Interviewer: What is the target?

Designer: The protein component of ribonuclease P from Croceimicrobium, or possibly one domain of it.

Interviewer: The binder is a nanobody, and both chains are numbered sequentially, without an antibody scheme.

Target: MDQSFPQNERLKSPQRISEIYTSGTKLKHSFFLLFYLAGEEEQSRIAFAVPKRKIASAVGRNRIKRKLREIYRLHKEALPQEAPQDFILLYLGAADADYQKLEKAYLKLWEKWHNAPKV

Starting nanobody: QVQLVETGGGLVQTGGSLRLSCKASGRNFVIIAMGWFRQAPGKERDFVAKIFWYGNDTTYADSVKGRFTISRDNASNMVYLLMNNLKPEDTAVYYCAAEAFDISYPDIDNLYEYWGQGTQVTVSS

Co-folded model of the target and the binder:
Amino acid sequence: MDQSFPQNERLKSPQRISEIYTSGTKLKHSFFLLFYLAGEEEQSRIAFAVPKRKIASAVGRNRIKRKLREIYRLHKEALPQEAPQDFILLYLGAADADYQKLEKAYLKLWEKWHNAPKV
Amino acid sequence: QVQLVETGGGLVQTGGSLRLSCKASGRNFVIIAMGWFRQAPGKERDFVAKIFWYGNDTTYADSVKGRFTISRDNASNMVYLLMNNLKPEDTAVYYCAAEAFDISYPDIDNLYEYWGQGTQVTVSS
């Protein structure tokens, strides 16, 4: 099972990020808000957003991002497997969320994604 | 830039009802949540209610729960606060607030807070 997060799975383009925020489909679960559009590449890509307004400490933001990247690496099968997508996963929770709470909400978010009406 | 404009304030008798409206306008923004705060004379600004722009999540201050209802119309970028069974202690300037991304400078983490100028609500005895 691939448990890496290589460059081709990372969403980095500022123009694409702006497009996903503006035009993307939105799905809310707990402290997550997912934005997504049909992918531009053959591989799905994801970026993790942790707003400074929600978590002022850079150390705190980096801690959350590290946990989310780890959860992503360990649960890639939870993401869609058919058509490539570009995702932004926005975290709106507190800096002190424990790993198990993040993991549970993350997995439930993808269950909701799979059950949502398809565009 | 997002500008927020509140309307619907005024004078109302105890037990009465009032509906506040707030319109978000401008370019290059994506609203994540909107809400209401209030500031009574000599007091700090207090949270009243918040609604997420996506999904069904709302939050209310305990002092208004069951009396106030927040709602939204995403197509018009409007948020509303229906205030029922008003009391003299509800007298305050009510401020609309929004959390939004500014996509003119698309940093993935740039969520900003915007405020309106406020509208006066006065509840007479």

Where is the site?

Designer: It spans a target helix carrying Ile17, Ser18, Tyr21 and Thr22, strands bearing hydrophobic residues alongside Lys26 and Lys28, and a basic loop containing Lys52, Arg53 and Lys54. All structures and binding outcomes here are computed, not measured.

Interviewer: Binder Phe101, in CDR3, rests against target Tyr21 and Leu90. Would Phe101Trp be expected to raise or lower binding?

Designer: Lower it, most likely. Tryptophan keeps both partners, but binder Glu99 loses its salt bridge to target Arg53, and binder Ile108 loses target Ala47. The larger ring may push its neighbours out of place.

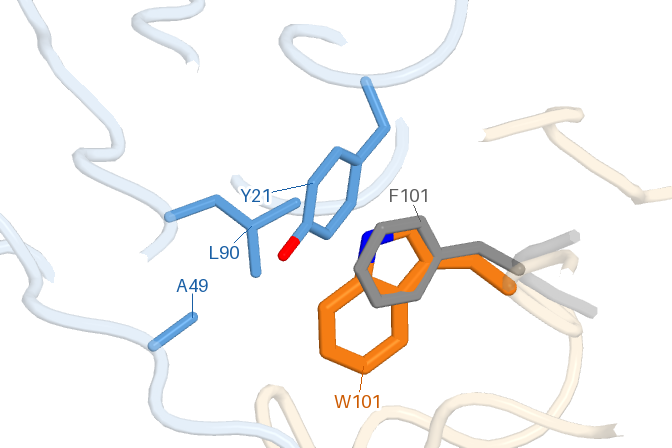
Phe101Trp beside target Tyr21, Ala49 and Leu90, with the old side chain gray, the new one orange and target residues blue. Here and below, any dashes link polar atoms that lie close in one sampled model; the text goes by what most predictions agree on, which may be fewer bonds.

Interviewer: Binder Glu99, also in CDR3, forms salt bridges with target Arg53 and Lys54. Might the Glu99Trp variant be expected to bind more poorly?

Designer: Yes, much poorer binding is expected. Tryptophan only grazes Arg53 and both bridges vanish. A few contacts appear elsewhere, but apparently cannot replace a negative charge facing this basic loop.

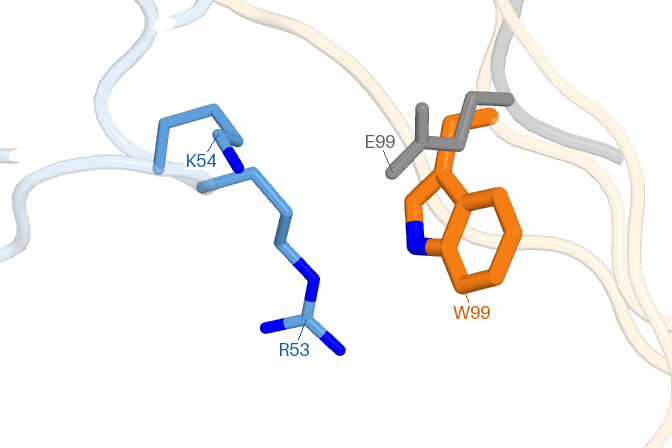
Glu99Trp with target Arg53 and Lys54.

Interviewer: Binder Ile103 leans on Thr22 in the target helix. Suppose Ile103Thr were present. Would the predictions make this a poorer binder?

Designer: No, a better one by prediction, and it becomes the working design. Residue 103 now makes a backbone hydrogen bond with target Ser18. A smaller, polar side chain may let the loop settle closer to the helix.

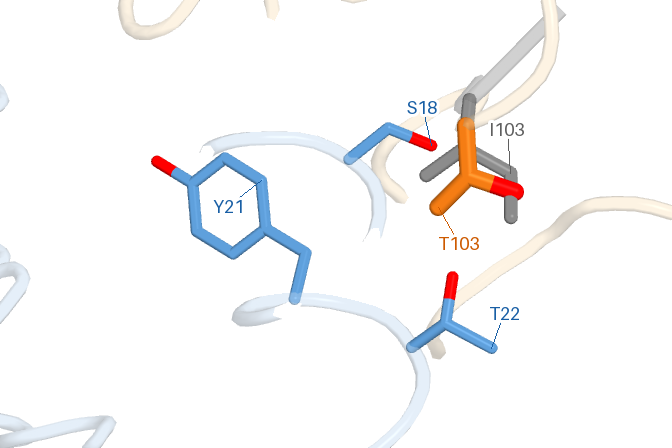
Ile103Thr with target Ser18, Tyr21 and Thr22.

Interviewer: In CDR2, binder Tyr54 lies against target Lys26 and Leu33. Does Tyr54Asp reduce predicted affinity?

Designer: Yes, predicted affinity falls sharply. Aspartate touches target Lys26 and Lys28 without forming a salt bridge, and Leu33 is lost. Covering the leucine and the lysine's hydrocarbon stem with a ring seems worth more than adding an opposite charge.

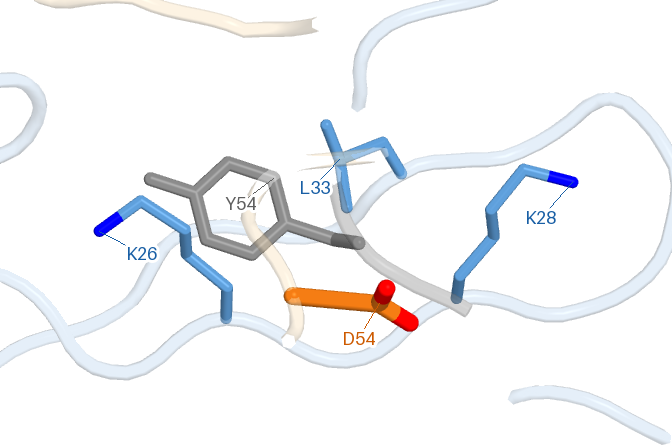
Tyr54Asp with target Lys26, Lys28 and Leu33.

Interviewer: Back to binder Phe101, against target Tyr21 and Leu90. In short, what is the expected effect of Phe101Ile?

Designer: It is expected to enhance binding, and it joins the working design. Isoleucine keeps Tyr21 and trades Leu90 for target Phe35. Binder Asp109 gains contact with target Pro51 and a hydrogen bond to the Lys52 backbone, though some contacts elsewhere go. Given the tryptophan result, a compact hydrophobic residue probably fits best.

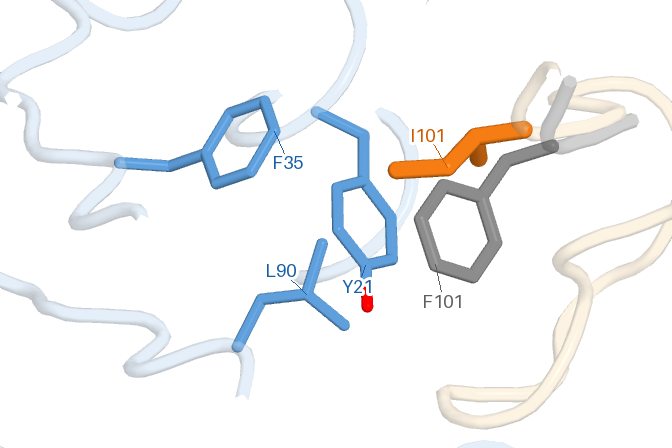
Phe101Ile with target Tyr21, Phe35 and Leu90.

Interviewer: Binder Glu113, late in CDR3, touches target Arg53 and forms a salt bridge with it. Would Glu113Leu be expected to raise or lower binding?

Designer: Neither, most likely, so the working design stands. Leucine still lies against Arg53, and binder Glu99 moves into closer contact with that arginine. This bridge looks dispensable, perhaps because Glu99 already supplies a countercharge.

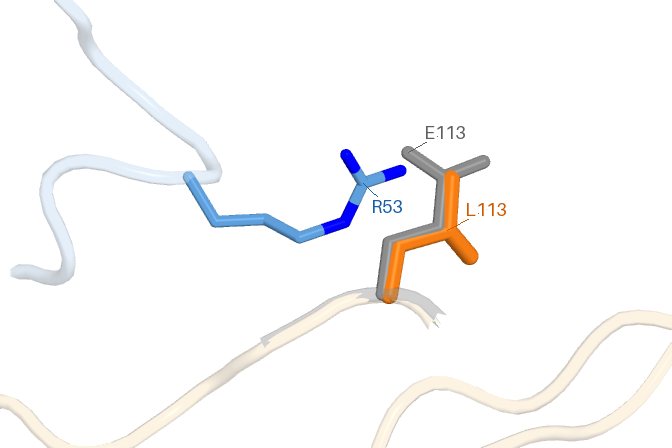
Glu113Leu with target Arg53.

Interviewer: Binder Tyr105 has no consistent target contact, while Glu113 still pairs with Arg53. Might the Tyr105Ile/Glu113Gly variant be expected to bind more poorly?

Designer: No, it is predicted to bind better, and both mutations are carried forward. Ile105 makes no lasting contact either, Gly113 hardly reaches Arg53, and binder Glu99 again settles against the arginine. The contacts don't explain the gain, and neither mutation can be credited alone.

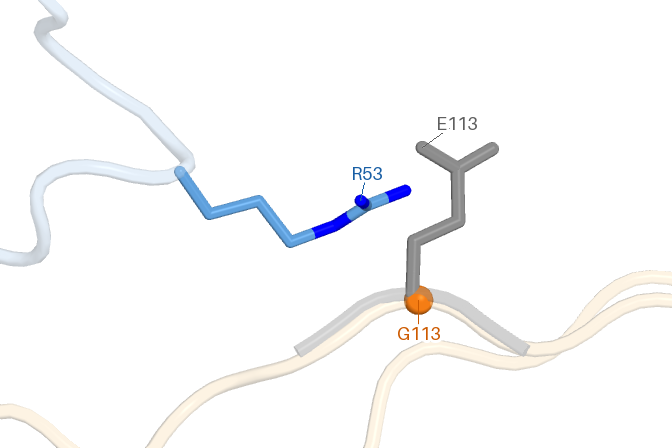
Glu113Gly with target Arg53.

Interviewer: Binder Ile108 nestles among target Ile17, Tyr21, Ala47, Ala49 and Ile88, with a backbone hydrogen bond to Tyr21. Gly113 just brushes Arg53. Suppose Ile108Ala/Gly113Asp were present. Would modelled binding suffer?

Designer: Yes, badly, in the prediction. Ala108 keeps the hydrogen bond but none of the hydrophobic packing, while Asp113 forms a salt bridge with Arg53. Emptying that pocket is the likelier cause, although the mutations aren't separated.

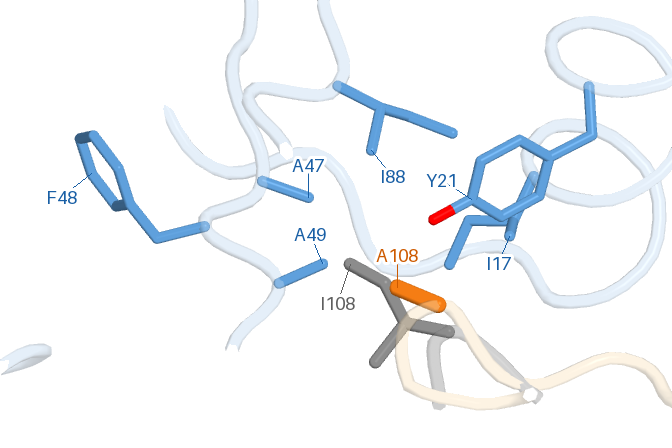
Ile108Ala with target Ile17, Tyr21, Ala47, Phe48, Ala49 and Ile88.

Interviewer: Binder Leu111 sits against target Pro51, Arg53 and Lys54, and Gly113 is at the fringe of Arg53. Is Leu111Glu/Gly113Thr predicted to reduce affinity?

Designer: Yes, modelled affinity drops steeply. Glu111 keeps Pro51 and forms a salt bridge with Arg53, but loses Lys54, as does binder Glu99. Thr113 scarcely touches the target. A second acid may disturb Glu99's pairing while removing leucine's hydrophobic cover, though threonine could share the blame.

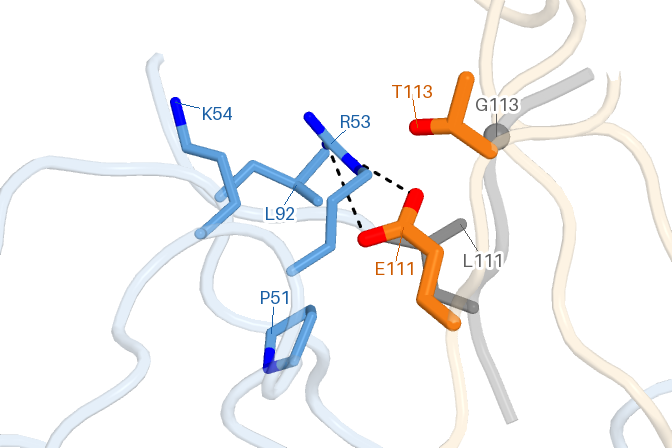
Leu111Glu/Gly113Thr with target Pro51, Arg53, Lys54 and Leu92.

Interviewer: Binder Glu99 now lies against target Arg53 and bridges both it and Lys54. What is the expected effect of Glu99Gln?

Designer: It is expected to greatly diminish binding. Glutamine manages only a hydrogen bond to Lys54, and binder Asp109 slips from target Pro51 and Lys52 back toward Val50. Glutamine is nearly glutamate's shape, so this and the tryptophan result together point to the charge itself.

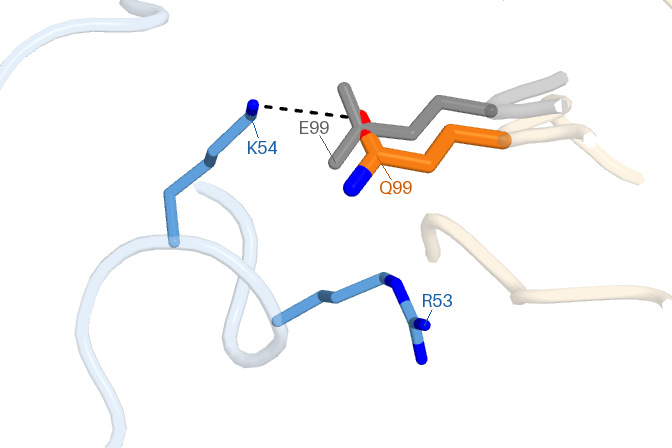
Glu99Gln with target Arg53 and Lys54.

Interviewer: Binder Tyr112 makes only glancing contact with target Arg53. Would Tyr112Phe be expected to raise or lower binding?

Designer: Neither; it is predicted to leave binding about the same, and isn't kept. Phenylalanine is just as peripheral, so the hydroxyl appears to contribute little.

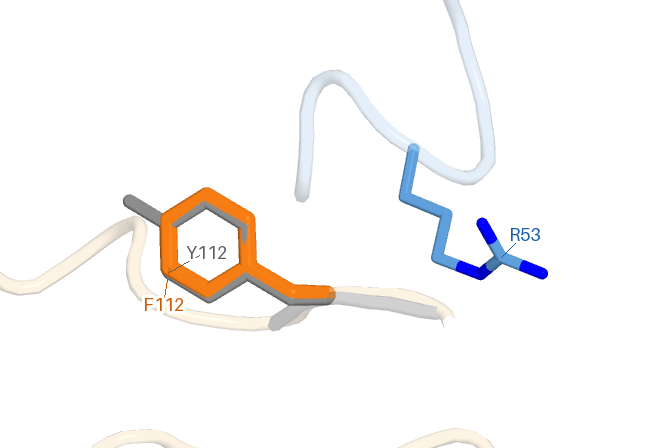
Tyr112Phe with target Arg53.

Interviewer: Binder Tyr54 covers target Lys26 and Leu33, while Thr103 has its backbone bond with Ser18 and now also touches Tyr21. Might the Tyr54Phe/Thr103Phe variant be expected to bind more poorly?

Designer: Yes, far poorer binding is expected. Phe54 keeps both partners, although binder Ile32 loses Leu33. Phe103 lies on target Tyr21 and Thr22 without the Ser18 bond, which isoleucine also lacked. Bulk at 103 is a plausible cause, but losing the hydroxyl at 54 may matter too.

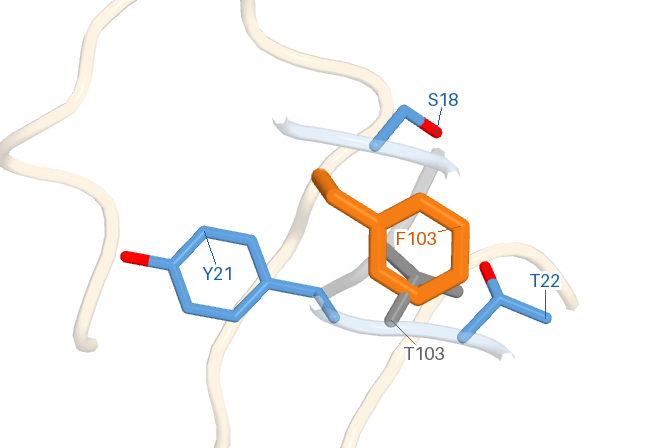
Thr103Phe with target Ser18, Tyr21 and Thr22.

Interviewer: In CDR3, binder Pro106 now only skims target Pro14, and Asn110 rests on target Tyr21. Suppose Pro106Asp/Asn110Leu were present. Would a poorer binder be expected?

Designer: Yes, a much poorer one is predicted. Asp106 touches Pro14, but Leu110 finds no stable partner. Binder Thr103 loses Tyr21, and Asp109 again retreats toward target Val50. Proline restrains a backbone and asparagine often supports turns, so the loop's shape may be compromised.

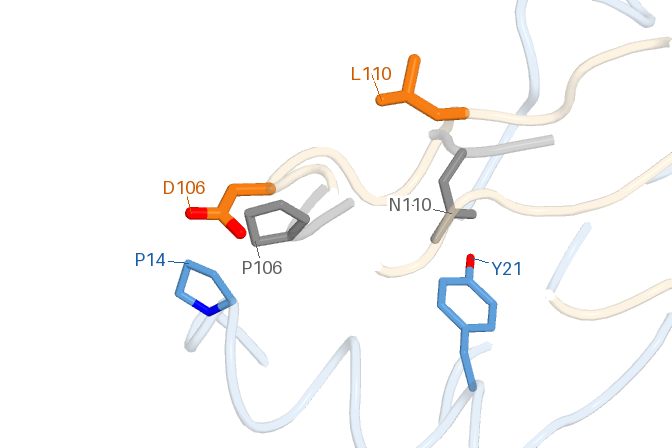
Pro106Asp/Asn110Leu with target Pro14 and Tyr21.

Interviewer: Does Asn110Leu alone, replacing that same neighbour of target Tyr21, reduce predicted affinity?

Designer: Yes, computed affinity decreases, though less than with the pair. Leucine again leaves Tyr21, and binder Asp109 makes the same retreat. Asparagine may help hold this stretch in position, and the comparison suggests Pro106Asp carries its own cost.

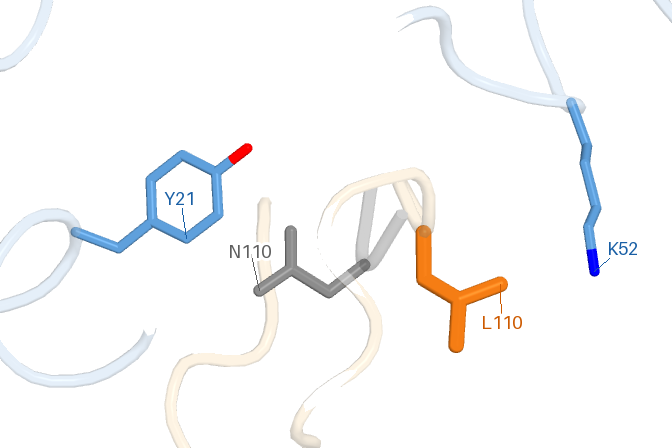
Asn110Leu with target Tyr21 and Lys52.

Interviewer: Binder Thr103 bonds with target Ser18 and, like Asn110, touches Tyr21. What is the expected effect of Thr103Ser/Asn110His?

Designer: It is expected to diminish binding. Ser103 keeps the Ser18 bond and adds one to target Thr22, while His110 barely reaches target Lys52. Both lose Tyr21, and binder Asp109 shifts toward Val50. That resembles the effect of Asn110Leu, but the loss can't be assigned to either mutation.

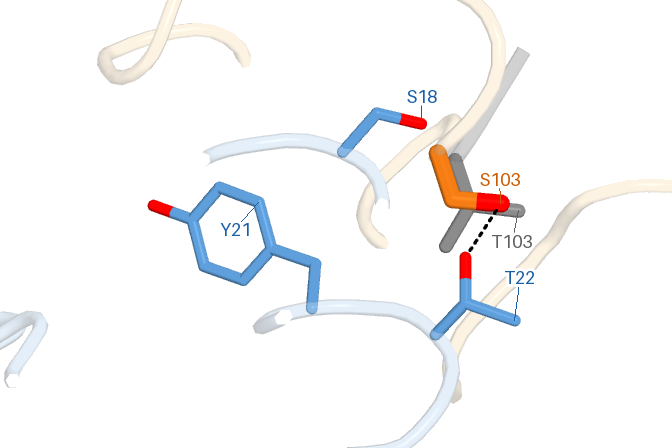
Thr103Ser with target Ser18, Tyr21 and Thr22.

Interviewer: Which design comes out best overall?

Designer: The one carrying Phe101Ile/Ile103Thr/Tyr105Ile/Glu113Gly. It is predicted to bind far better than the starting nanobody, with a confidently modelled interface.

Its sequence: QVQLVETGGGLVQTGGSLRLSCKASGRNFVIIAMGWFRQAPGKERDFVAKIFWYGNDTTYADSVKGRFTISRDNASNMVYLLMNNLKPEDTAVYYCAAEAIDTSIPDIDNLYGYWGQGTQVTVSS

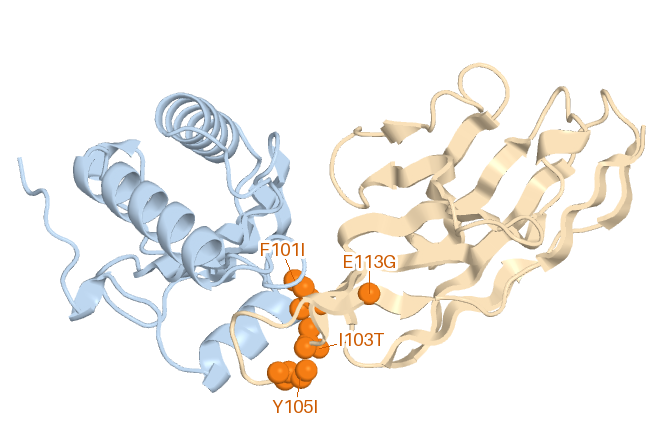
The final complex, with the target pale blue, the binder pale orange and side chains that differ from the start as orange spheres.

Interviewer: What does this target want from a binder?

Designer: The predictions favor a CDR3 that serves both the hydrophobic patch and the basic loop. Around target Tyr21, that means isoleucine filling the pocket at binder position 108, a compact hydrophobic residue at 101, threonine at 103 with its backbone bond to Ser18, and asparagine at 110. Proline at 106 seems worth keeping.

At the basic loop, they favor a negative charge at binder position 99, leucine at 111, and Asp109 placed against target Pro51 and Lys52. In CDR2, they favor tyrosine at 54 over target Leu33, with binder Asp57 remaining paired to target Lys28. Position 112 tolerates losing its hydroxyl, and 113 needs no charge.

They argue against neutralizing 99, enlarging 101 and, less certainly, shrinking 108 or adding bulk at 103. They also discourage adding acids simply because the target is basic: the variants that put one in place of Tyr54 or Leu111 are both predicted to bind far worse.